# Reading a Nanobody Interface: Muconolactone Delta-isomerase

The target is muconolactone Delta-isomerase from Actinomycetes, an enzyme of bacterial aromatic-compound breakdown. The binder is a nanobody, a single antibody domain that reaches its target mainly through three loops: CDR1, CDR2 and CDR3.

Target sequence: MRFHVRMDVHLPPDLDPQTRDDLITTEKAYSQDLQRAGKWPHIWRIVGEYANFSVLDVESNDELHQILSALPLFPYMKIHVTPLATHPSDVNASP

Starting binder sequence: QVQLQESGGGLVQPGGSLRLSCAASGTVSNLHAMGWYRQAPGKERELVASIFGEDLAIYAESVEGRFTISRDNVKNTLYLQMNSLKPEDTAMYYCRDYRYQSWGQGTQVTVSS

Predicted starting complex, target first:
Amino acid sequence: MRFHVRMDVHLPPDLDPQTRDDLITTEKAYSQDLQRAGKWPHIWRIVGEYANFSVLDVESNDELHQILSALPLFPYMKIHVTPLATHPSDVNASP
Amino acid sequence: QVQLQESGGGLVQPGGSLRLSCAASGTVSNLHAMGWYRQAPGKERELVASIFGEDLAIYAESVEGRFTISRDNVKNTLYLQMNSLKPEDTAMYYCRDYRYQSWGQGTQVTVSS
């Protein structure tokens, strides 16, 4: 099941710099592991914002929620989820 | 700070099994994202399996169906059950904590006939 996910990050301006850097570094490693495992096939920087557009490919709503809620930066995120289906105009679509 | 110590590696024949353990210690109990990586000589360190939250597990394609990651939150111990081992699984295996970027010292797994 594929989901479009927008994640907007709003770190508190008074967050300890060491804690902030550790969270960001761990977030990167977390997302890269999910990408390597095929669970997170696409991630893009939204230009000019501390935010991303992503596509996640998972087995269920519950799996998606577990992945998102376990993100190191989850307490500082606003997340918008849009479920996706195969579009018949996709040249790579296979009935 | 979190300290990680792997154990359970060894020499095993192809088709055999091993169970790796990673004991976590320190002042932090918020270890909600952990994983196993491996590195063969002359190769980059690569993902084997990761666990997120209580029970969400992610596997590298090369080990899916053969390896099982699990965690005991009472003992603060991460496990990797490795079944149907192949010579290609020969590597140093490392435990990782994603939140604090902690790594263990590694445990050697050697699969040879």

Binder residues are numbered sequentially along the chain shown, not by an antibody numbering scheme. Every structure here, and every verdict on whether binding gets better or worse, is a computer prediction that no measurement has confirmed.

The site on the target is mostly helical. One stretch supplies D22, T25, T26, A29, Y30, D33, L34 and A37; another supplies Q66, I67 and A70, followed by the loop residues L71 and P72. It is a mixed surface: small residues, a few greasy ones, one aromatic ring at Y30, and acids at D22 and D33.

In the starting design, D33 draws much of the binder's attention. Framework Y37, CDR2 S50 and CDR3 Y98 all hydrogen-bond to it, and framework L47 rests against it. In CDR1, H32 touches A70 and A33 touches Y30. In CDR2, F52 covers Y30 and L34, L56 meets I67, and I58 sits on L34 and A37. Q101 in CDR3 contacts T25.

Each round changes the best design so far, which we call the current lead. As you read, try to guess each verdict from the mutation and its surroundings.

## 1. A33Y + Y98K

Per the model, A33Y + Y98K probably boosts affinity for the target, and by a large margin. Both mutations carry forward in a new current lead.

In CDR1, A33 is a small side chain touching only Y30. Y33 reaches T26, Y30 and P72, and its side chain hydrogen-bonds to the backbone of A70. In CDR3, Y98 packs against A29 and D33 and hydrogen-bonds to D33. K98 keeps A29, adds Y30, and replaces that hydrogen bond with a salt bridge to D33. Framework L47 also gains contact with A37. A larger aromatic residue at 33 and a positive charge facing an acid plausibly both help, but they arrive together, so neither can claim the gain alone.

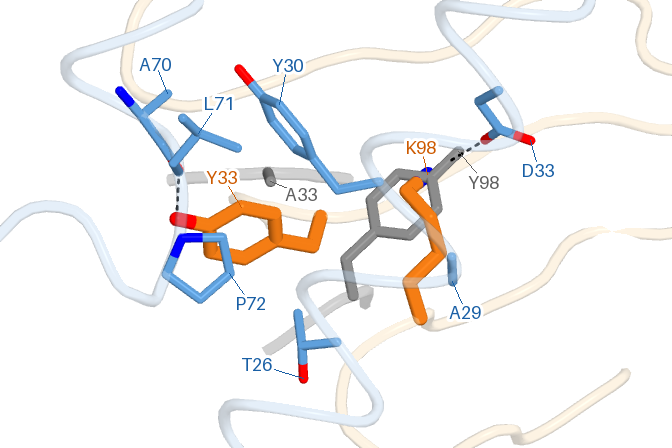
Close-up of A33Y and Y98K with target residues T26, A29, Y30, D33, A70, L71 and P72; the old side chains are gray, the new ones orange and the target's residues blue. Dashes in these pictures mark polar contacts in a single prediction; a bond that most other predictions lack is treated as absent in the text.

## 2. Y33N + F52P + L56I

Carrying Y33N + F52P + L56I, the binder is predicted to attach to the target far less firmly. The current lead stays as it was.

Y33 is the CDR1 residue touching T26, Y30 and P72 and bonding to the backbone of A70. F52 covers Y30 and L34 from CDR2, while L56 meets Q66 and I67. With all three replaced, the model no longer places the binder with confidence, so there are no new contacts to compare. Two aromatic rings disappear at once, which probably hurts beside Y30. L56I is the mildest swap, but nothing here separates its effect from the others.

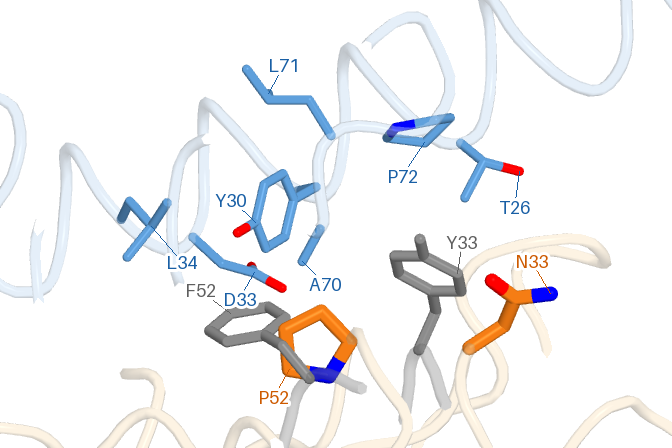
Close-up of Y33N and F52P with target residues T26, Y30, D33, L34, A70, L71 and P72.

## 3. F52Y + G53D

Predicted binding verdict, F52Y + G53D in the binder: much worsened. Neither mutation is kept.

Both positions lie in CDR2. F52 packs on Y30 and L34 of the target, and its neighbor G53 has no steady contact. Tyrosine keeps the aromatic ring and adds a hydroxyl; aspartate brings a negative charge where there was no side chain. The model finds no dependable placement for the pair. The old contacts do not explain why such a modest change at 52, beside a residue that was not touching the target, should cost so much.

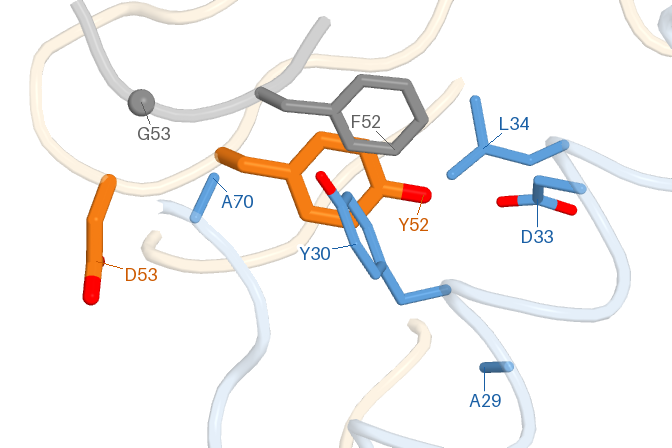
Close-up of F52Y and G53D with target residues A29, Y30, D33, L34 and A70.

## 4. Y59V + R99L

Y59V + R99L vs. the current lead: far weaker, by prediction. The lead is unchanged.

Y59, at the far end of CDR2, only grazes A37. R99, in CDR3, packs on T26. Valine and leucine are both greasy, so the pair gives up a polar aromatic residue and a positive charge. The variant's pose is too uncertain to show what replaces the old contacts. Losing the arginine's charge near a polar threonine may matter more than losing a glancing touch at 59, but the paired test cannot confirm it.

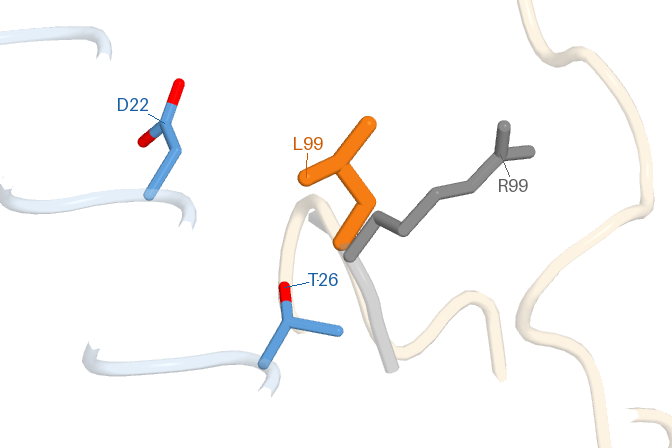
Close-up of R99L with target residues D22 and T26.

## 5. F52Y + G53D + L56G

Introduce F52Y + G53D + L56G and what you get is a predicted improvement in binding, a clear one. All three mutations join the current lead.

Here F52 and G53 change exactly as in the third round, but now L56 also becomes glycine. Y52 keeps its hold on Y30, gives up L34, and spreads over Q66, I67 and A70. D53 lightly touches Q66 and A70. L56 had packed on Q66 and I67; G56 merely brushes Q66. Contacts from L47 to A37 and from S50 packing on D33 fall away.

The comparison with the third round is the lesson: the same 52 and 53 changes fare badly with L56 and well with G56. A likely reading is that removing the bulky leucine makes room for Y52 over Q66 and I67.

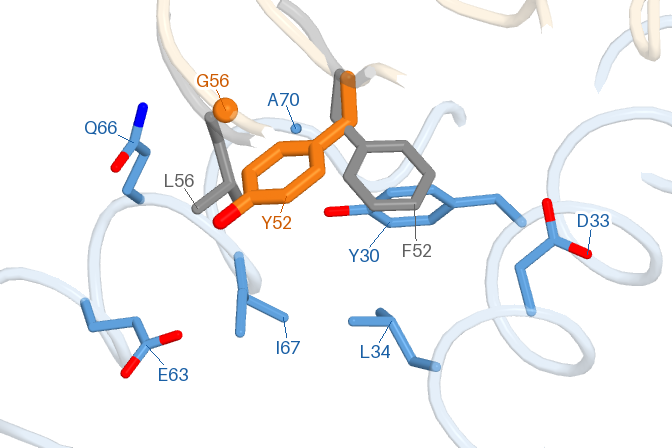
Close-up of F52Y and L56G with target residues Y30, D33, L34, E63, Q66, I67 and A70.

## 6. Y33H + G56A

Per the model, Y33H + G56A probably lowers affinity for the target, and strongly. Y33 and G56 both remain in the lead.

Y33 still supplies contacts to T26, Y30 and P72 and the hydrogen bond to the backbone of A70. Histidine is also a ring, but smaller and more polar. At 56, alanine adds just one methyl group where glycine lightly touches Q66. The model gives no trustworthy pose for the double mutant. The shorter reach of histidine is a reasonable suspect, though G56A cannot be cleared.

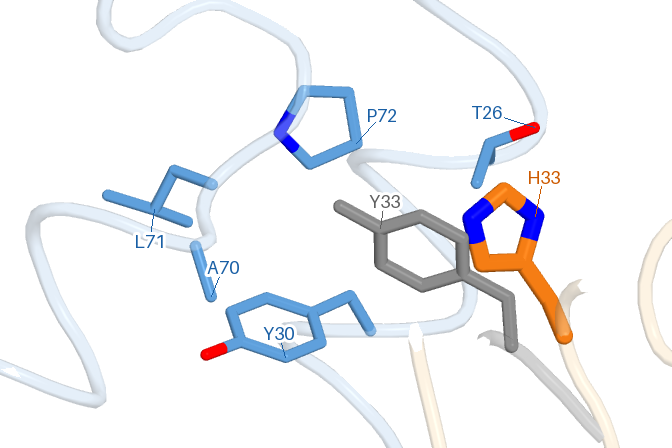
Close-up of Y33H with target residues T26, Y30, A70, L71 and P72.

## 7. Y33I + G56D

Carrying Y33I + G56D, the binder should, by prediction, attach to the target much less firmly. The current lead holds.

The same two positions are tested with different chemistry. Isoleucine is greasy but has neither an aromatic ring nor a hydroxyl, so it cannot reproduce the tyrosine's side-chain hydrogen bond to A70. Aspartate puts a second acid near D53, in place of a glycine that scarcely contacts Q66. Either change could be costly, and the uncertain pose does not say which dominates.

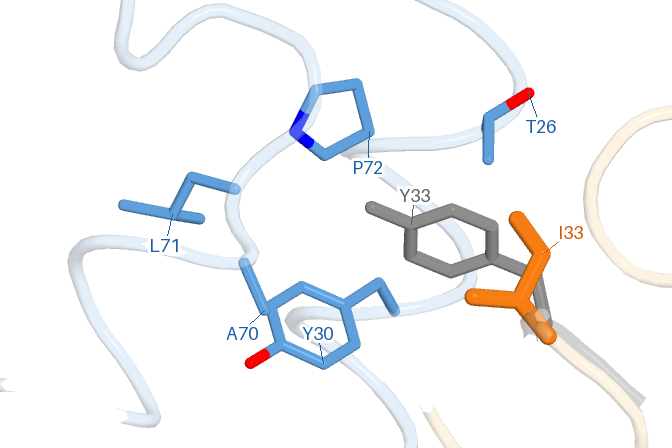
Close-up of Y33I, laid onto the earlier design's pose, with target residues T26, Y30, A70, L71 and P72.

## 8. I58V

Predicted binding verdict, I58V in the binder: worsened, plainly but not drastically. I58 stays.

This single mutation trims one carbon from a CDR2 side chain. I58 packs on D33 and L34; V58 packs on L34 and A37 instead, and S50 gains packing on D33. The binder remains confidently placed and the number of partners hardly suffers, yet the prediction still falls. The smaller side chain probably buries less greasy surface, which suggests that this position rewards isoleucine's full size.

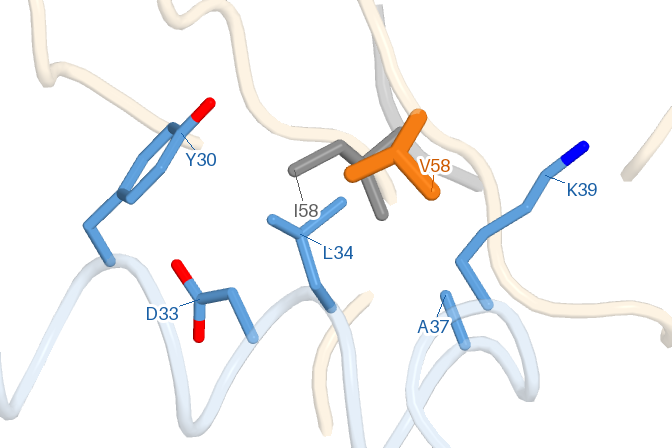
Close-up of I58V with target residues Y30, D33, L34, A37 and K39.

## 9. K98N + R99Q

K98N + R99Q vs. the current lead: far weaker, by prediction. K98 and R99 are retained.

K98 packs on A29 and Y30 and forms the salt bridge with D33. Its neighbor R99 skims T26. Asparagine and glutamine are polar but uncharged, so this pair strips two positive charges from CDR3. The model cannot settle on a pose. Loss of the charge pairing with D33 is the likeliest cost, although R99Q came along and may share it.

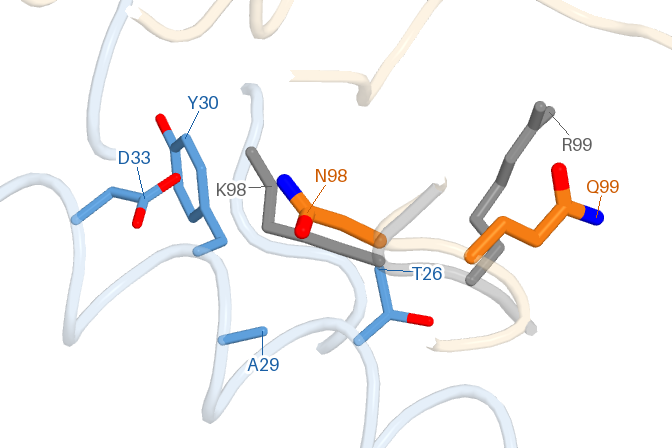
Close-up of K98N and R99Q, laid onto the earlier design's pose, with target residues T26, A29, Y30 and D33.

## 10. S50P

Introduce S50P and what you get is a predicted decline in binding, a large one. The current lead keeps S50.

S50 is a small CDR2 residue whose one listed job is a hydrogen bond to D33. Proline's side chain has no hydroxyl with which to make that bond, and its ring also restricts the backbone. No reliable pose emerges. Because nothing else changes, the whole predicted loss belongs to this position: a small residue with one polar contact can matter a great deal.

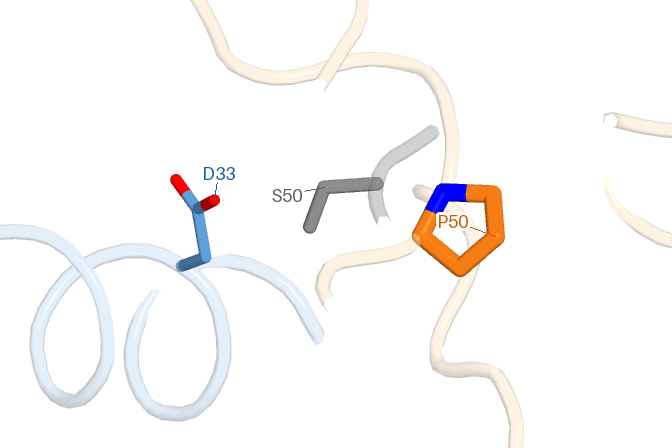
Close-up of S50P, laid onto the earlier design's pose, with target residue D33.

## 11. K98N + Q101H

Per the model, K98N + Q101H probably lowers affinity for the target by a wide margin. Neither mutation is adopted.

K98N returns with a new partner. Again the lysine's salt bridge to D33 is at stake, together with its packing on A29 and Y30. Q101 packs on T25 at the edge of the CDR3 contact; histidine would put a ring there. The resulting pose is not dependable. Both pairs containing K98N do badly, which fits a need for positive charge at 98, but no round so far tests that mutation alone.

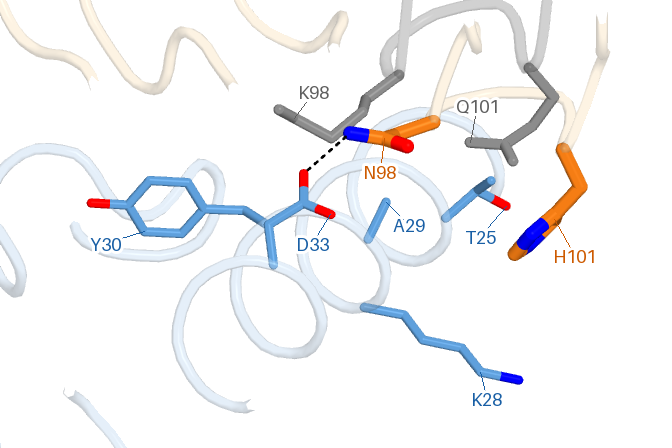
Close-up of K98N and Q101H with target residues T25, K28, A29, Y30 and D33.

## 12. Y33A + Y52L + K98Y

Carrying Y33A + Y52L + K98Y, the binder is expected to attach to the target far less firmly. The lead does not change.

Two of these mutations restore the starting residues at 33 and 98, reversing the first round. The third replaces Y52, which spans Y30, Q66, I67 and A70, with a leucine that lacks the ring. The model loses confidence in the pose. The result agrees with the first round's prediction that Y33 and K98 together are valuable, but Y52L clouds the comparison.

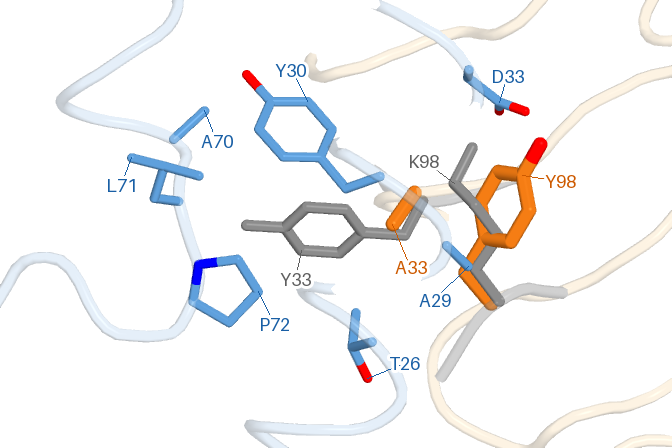
Close-up of Y33A and K98Y, laid onto the earlier design's pose, with target residues T26, A29, Y30, D33, A70, L71 and P72.

## 13. H32N

Predicted binding verdict, H32N in the binder: improved, by a clear step. N32 enters the current lead.

H32 touched A70 in the starting design, but in the current lead it has no steady contact with the target. N32 has none either. The contacts therefore do not explain the gain. An indirect effect on CDR1 is possible, but nothing shown here demonstrates one. It is a useful reminder that a contact list does not capture everything a prediction responds to.

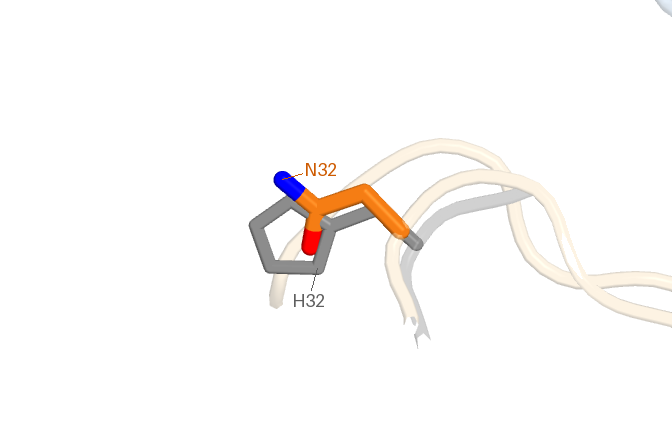
Close-up of H32N, with no target residue close enough to be drawn.

## 14. S50T + Y52F + Y59M

S50T + Y52F + Y59M vs. the current lead: far weaker, by prediction. All three original residues stay.

This time the contacts can be read. F52 touches the same four target residues as Y52: Y30, Q66, I67 and A70. T50, however, has no steady contact, so the hydrogen bond from S50 to D33 is gone. M59 loses the faint touch on A37, and I58 no longer packs on D33. Weakened engagement of D33 is the most visible change and probably contributes, perhaps because threonine is bulkier than serine. Even so, the three mutations are not separated.

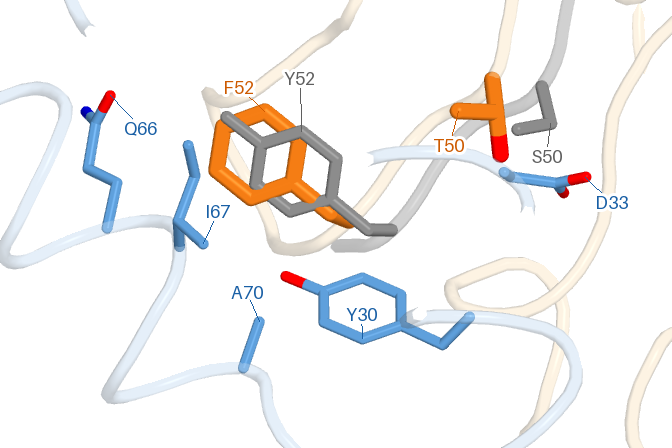
Close-up of S50T and Y52F with target residues Y30, D33, Q66, I67 and A70.

## 15. Y33I + R99I

Introduce Y33I + R99I and what you get is a predicted decline in binding, again a large one. Y33 and R99 remain.

Y33 brings its contacts to T26, Y30 and P72 and its bond to the backbone of A70; R99 also packs on T26. Two isoleucines would replace an aromatic hydroxyl and a positive charge with purely greasy side chains. The model offers no firm pose. Lost polar character is a sensible explanation, shared between two positions that both contact T26.

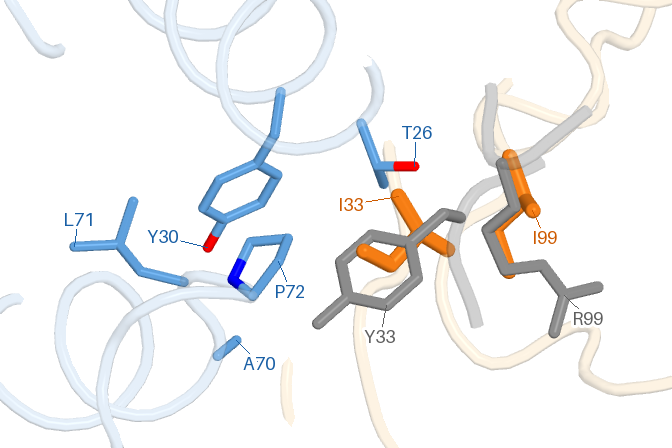
Close-up of Y33I and R99I with target residues T26, Y30, A70, L71 and P72.

## 16. S50T + Y52M + I58F

Per the model, S50T + Y52M + I58F probably lowers affinity for the target substantially. The current lead stands.

All three positions are in CDR2. S50 hydrogen-bonds to D33, Y52 covers Y30, Q66, I67 and A70, and I58 packs on D33 and L34. Methionine removes the ring at 52, while phenylalanine adds a larger one at 58. No confident arrangement survives. Misplaced bulk is a fair suspicion, but the contribution of each mutation stays unknown.

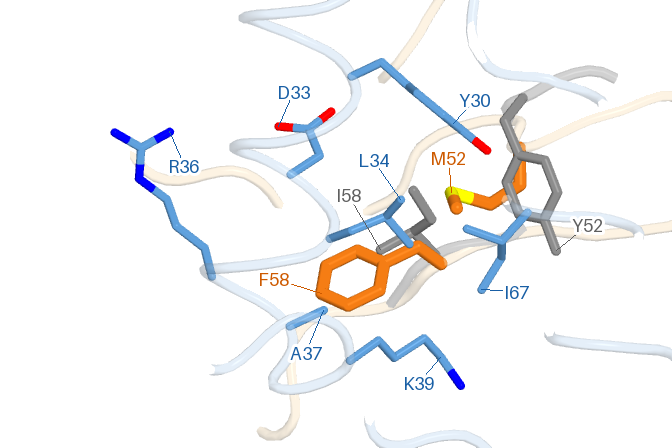
Close-up of Y52M and I58F, laid onto the earlier design's pose, with target residues Y30, D33, L34, R36, A37, K39 and I67.

## 17. Y52H

Carrying Y52H alone, the binder is predicted to attach to the target far less firmly. Y52 is kept.

This round isolates position 52. Tyrosine touches Y30, Q66, I67 and A70, joining the two helical parts of the site. Histidine also has a ring, but a smaller and more polar one, probably less suited to covering I67 and A70. The pose becomes unreliable, so the replacement contacts cannot be read. The large predicted loss can nevertheless be assigned to this one mutation.

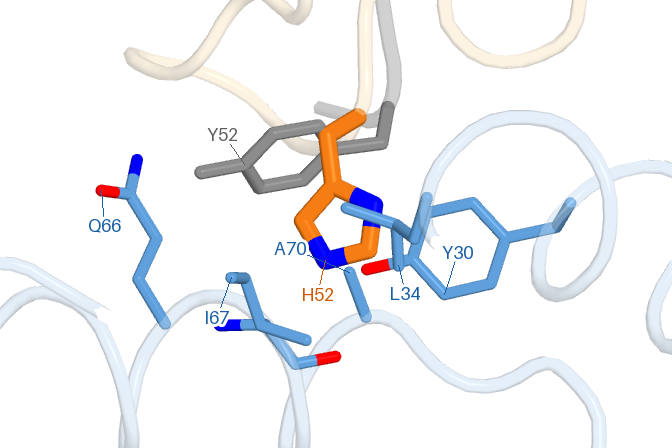
Close-up of Y52H, laid onto the earlier design's pose, with target residues Y30, L34, Q66, I67 and A70.

## 18. Y52E + I58W + Y59T

Predicted binding verdict, Y52E + I58W + Y59T in the binder: much worsened. None of the three is carried forward.

Glutamate replaces the aromatic Y52 with a charged chain, tryptophan greatly enlarges I58 beside D33 and L34, and threonine shortens Y59, which only grazes A37. The model cannot place the combination securely. A charge where Y52 had covered greasy residues is probably unfavorable, though the other two mutations may add to the loss.

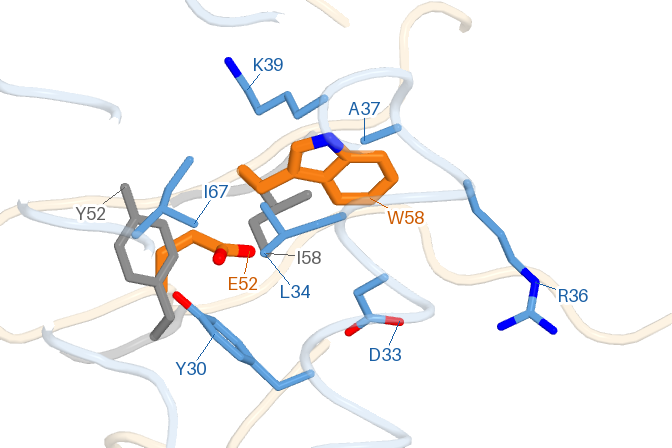
Close-up of Y52E and I58W, laid onto the earlier design's pose, with target residues Y30, D33, L34, R36, A37, K39 and I67.

## 19. R99S + Q101S

R99S + Q101S vs. the current lead: far weaker, by prediction. R99 and Q101 stay in place.

R99 packs on T26 and Q101 on T25. Both serines still come near: S99 makes slight contact with T25 and T26, and S101 with T25. What shrinks is the quality of the contact. Serine is much shorter than arginine or glutamine, so these small side chains probably cover too little of the target. The pair does not reveal which shortening costs more.

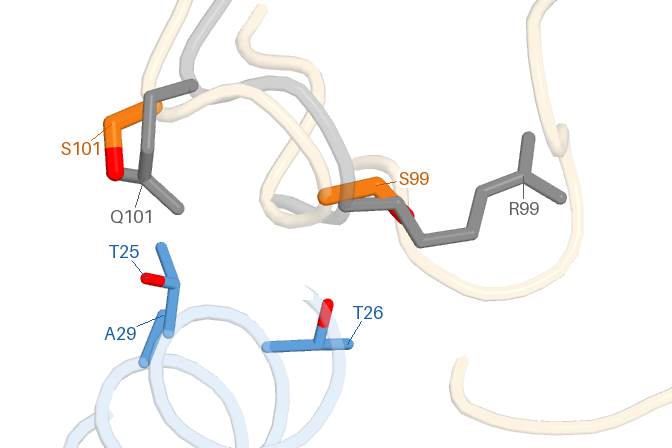
Close-up of R99S and Q101S with target residues T25, T26 and A29.

## The best design and what the site wants

The overall best is the lead from the thirteenth round. It carries H32N, A33Y, F52Y, G53D, L56G and Y98K, and is predicted to bind far better than the starting design. Confidence in its modelled interface is moderate.

Final binder sequence: QVQLQESGGGLVQPGGSLRLSCAASGTVSNLNYMGWYRQAPGKERELVASIYDEDGAIYAESVEGRFTISRDNVKNTLYLQMNSLKPEDTAMYYCRDKRYQSWGQGTQVTVSS

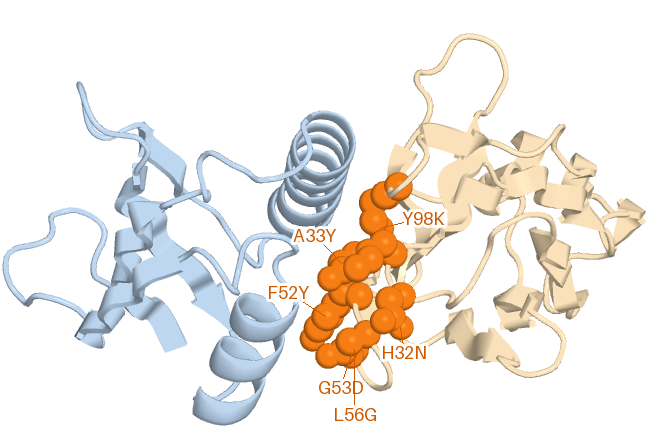
The whole final complex, with the target in pale blue, the binder in pale orange, and the side chains that differ from the start as orange spheres.

The predictions favor a binder that engages D33 from several sides. K98 offers a positive charge, S50 and framework Y37 offer hydrogen bonds, and L47 and I58 pack nearby. Position 50 wants a small polar residue: proline fails on its own, and threonine appears only in losing combinations. At 98, lysine is favored over asparagine and tyrosine, though always in tests with other mutations.

Large aromatic residues suit two positions. Y33 reaches T26, Y30, P72 and the backbone of A70; asparagine, histidine, isoleucine and alanine all accompany predicted losses there, never alone. Y52 bridges Y30 to Q66, I67 and A70, and its swap to histidine is costly by itself. Y52 also depends on its surroundings: with D53 beside it, it is favored when 56 is glycine and not when 56 is leucine. In the final model D53 hydrogen-bonds to Q66, but its own share of the gain is untested.

Position 58 wants a mid-sized greasy residue. Valine is somewhat worse alone, and phenylalanine and tryptophan appear only in poor combinations. On the CDR3 edge, the long polar side chains of R99 and Q101 seem worth keeping against T26 and T25, and Y59 is best left alone, though none of these three has been tested singly. N32 is favored for reasons the contacts do not show.

What to avoid, then, is losing the positive charge facing D33, shrinking the aromatics at 33 and 52, stiffening position 50 with proline, and crowding position 56 beneath Y52.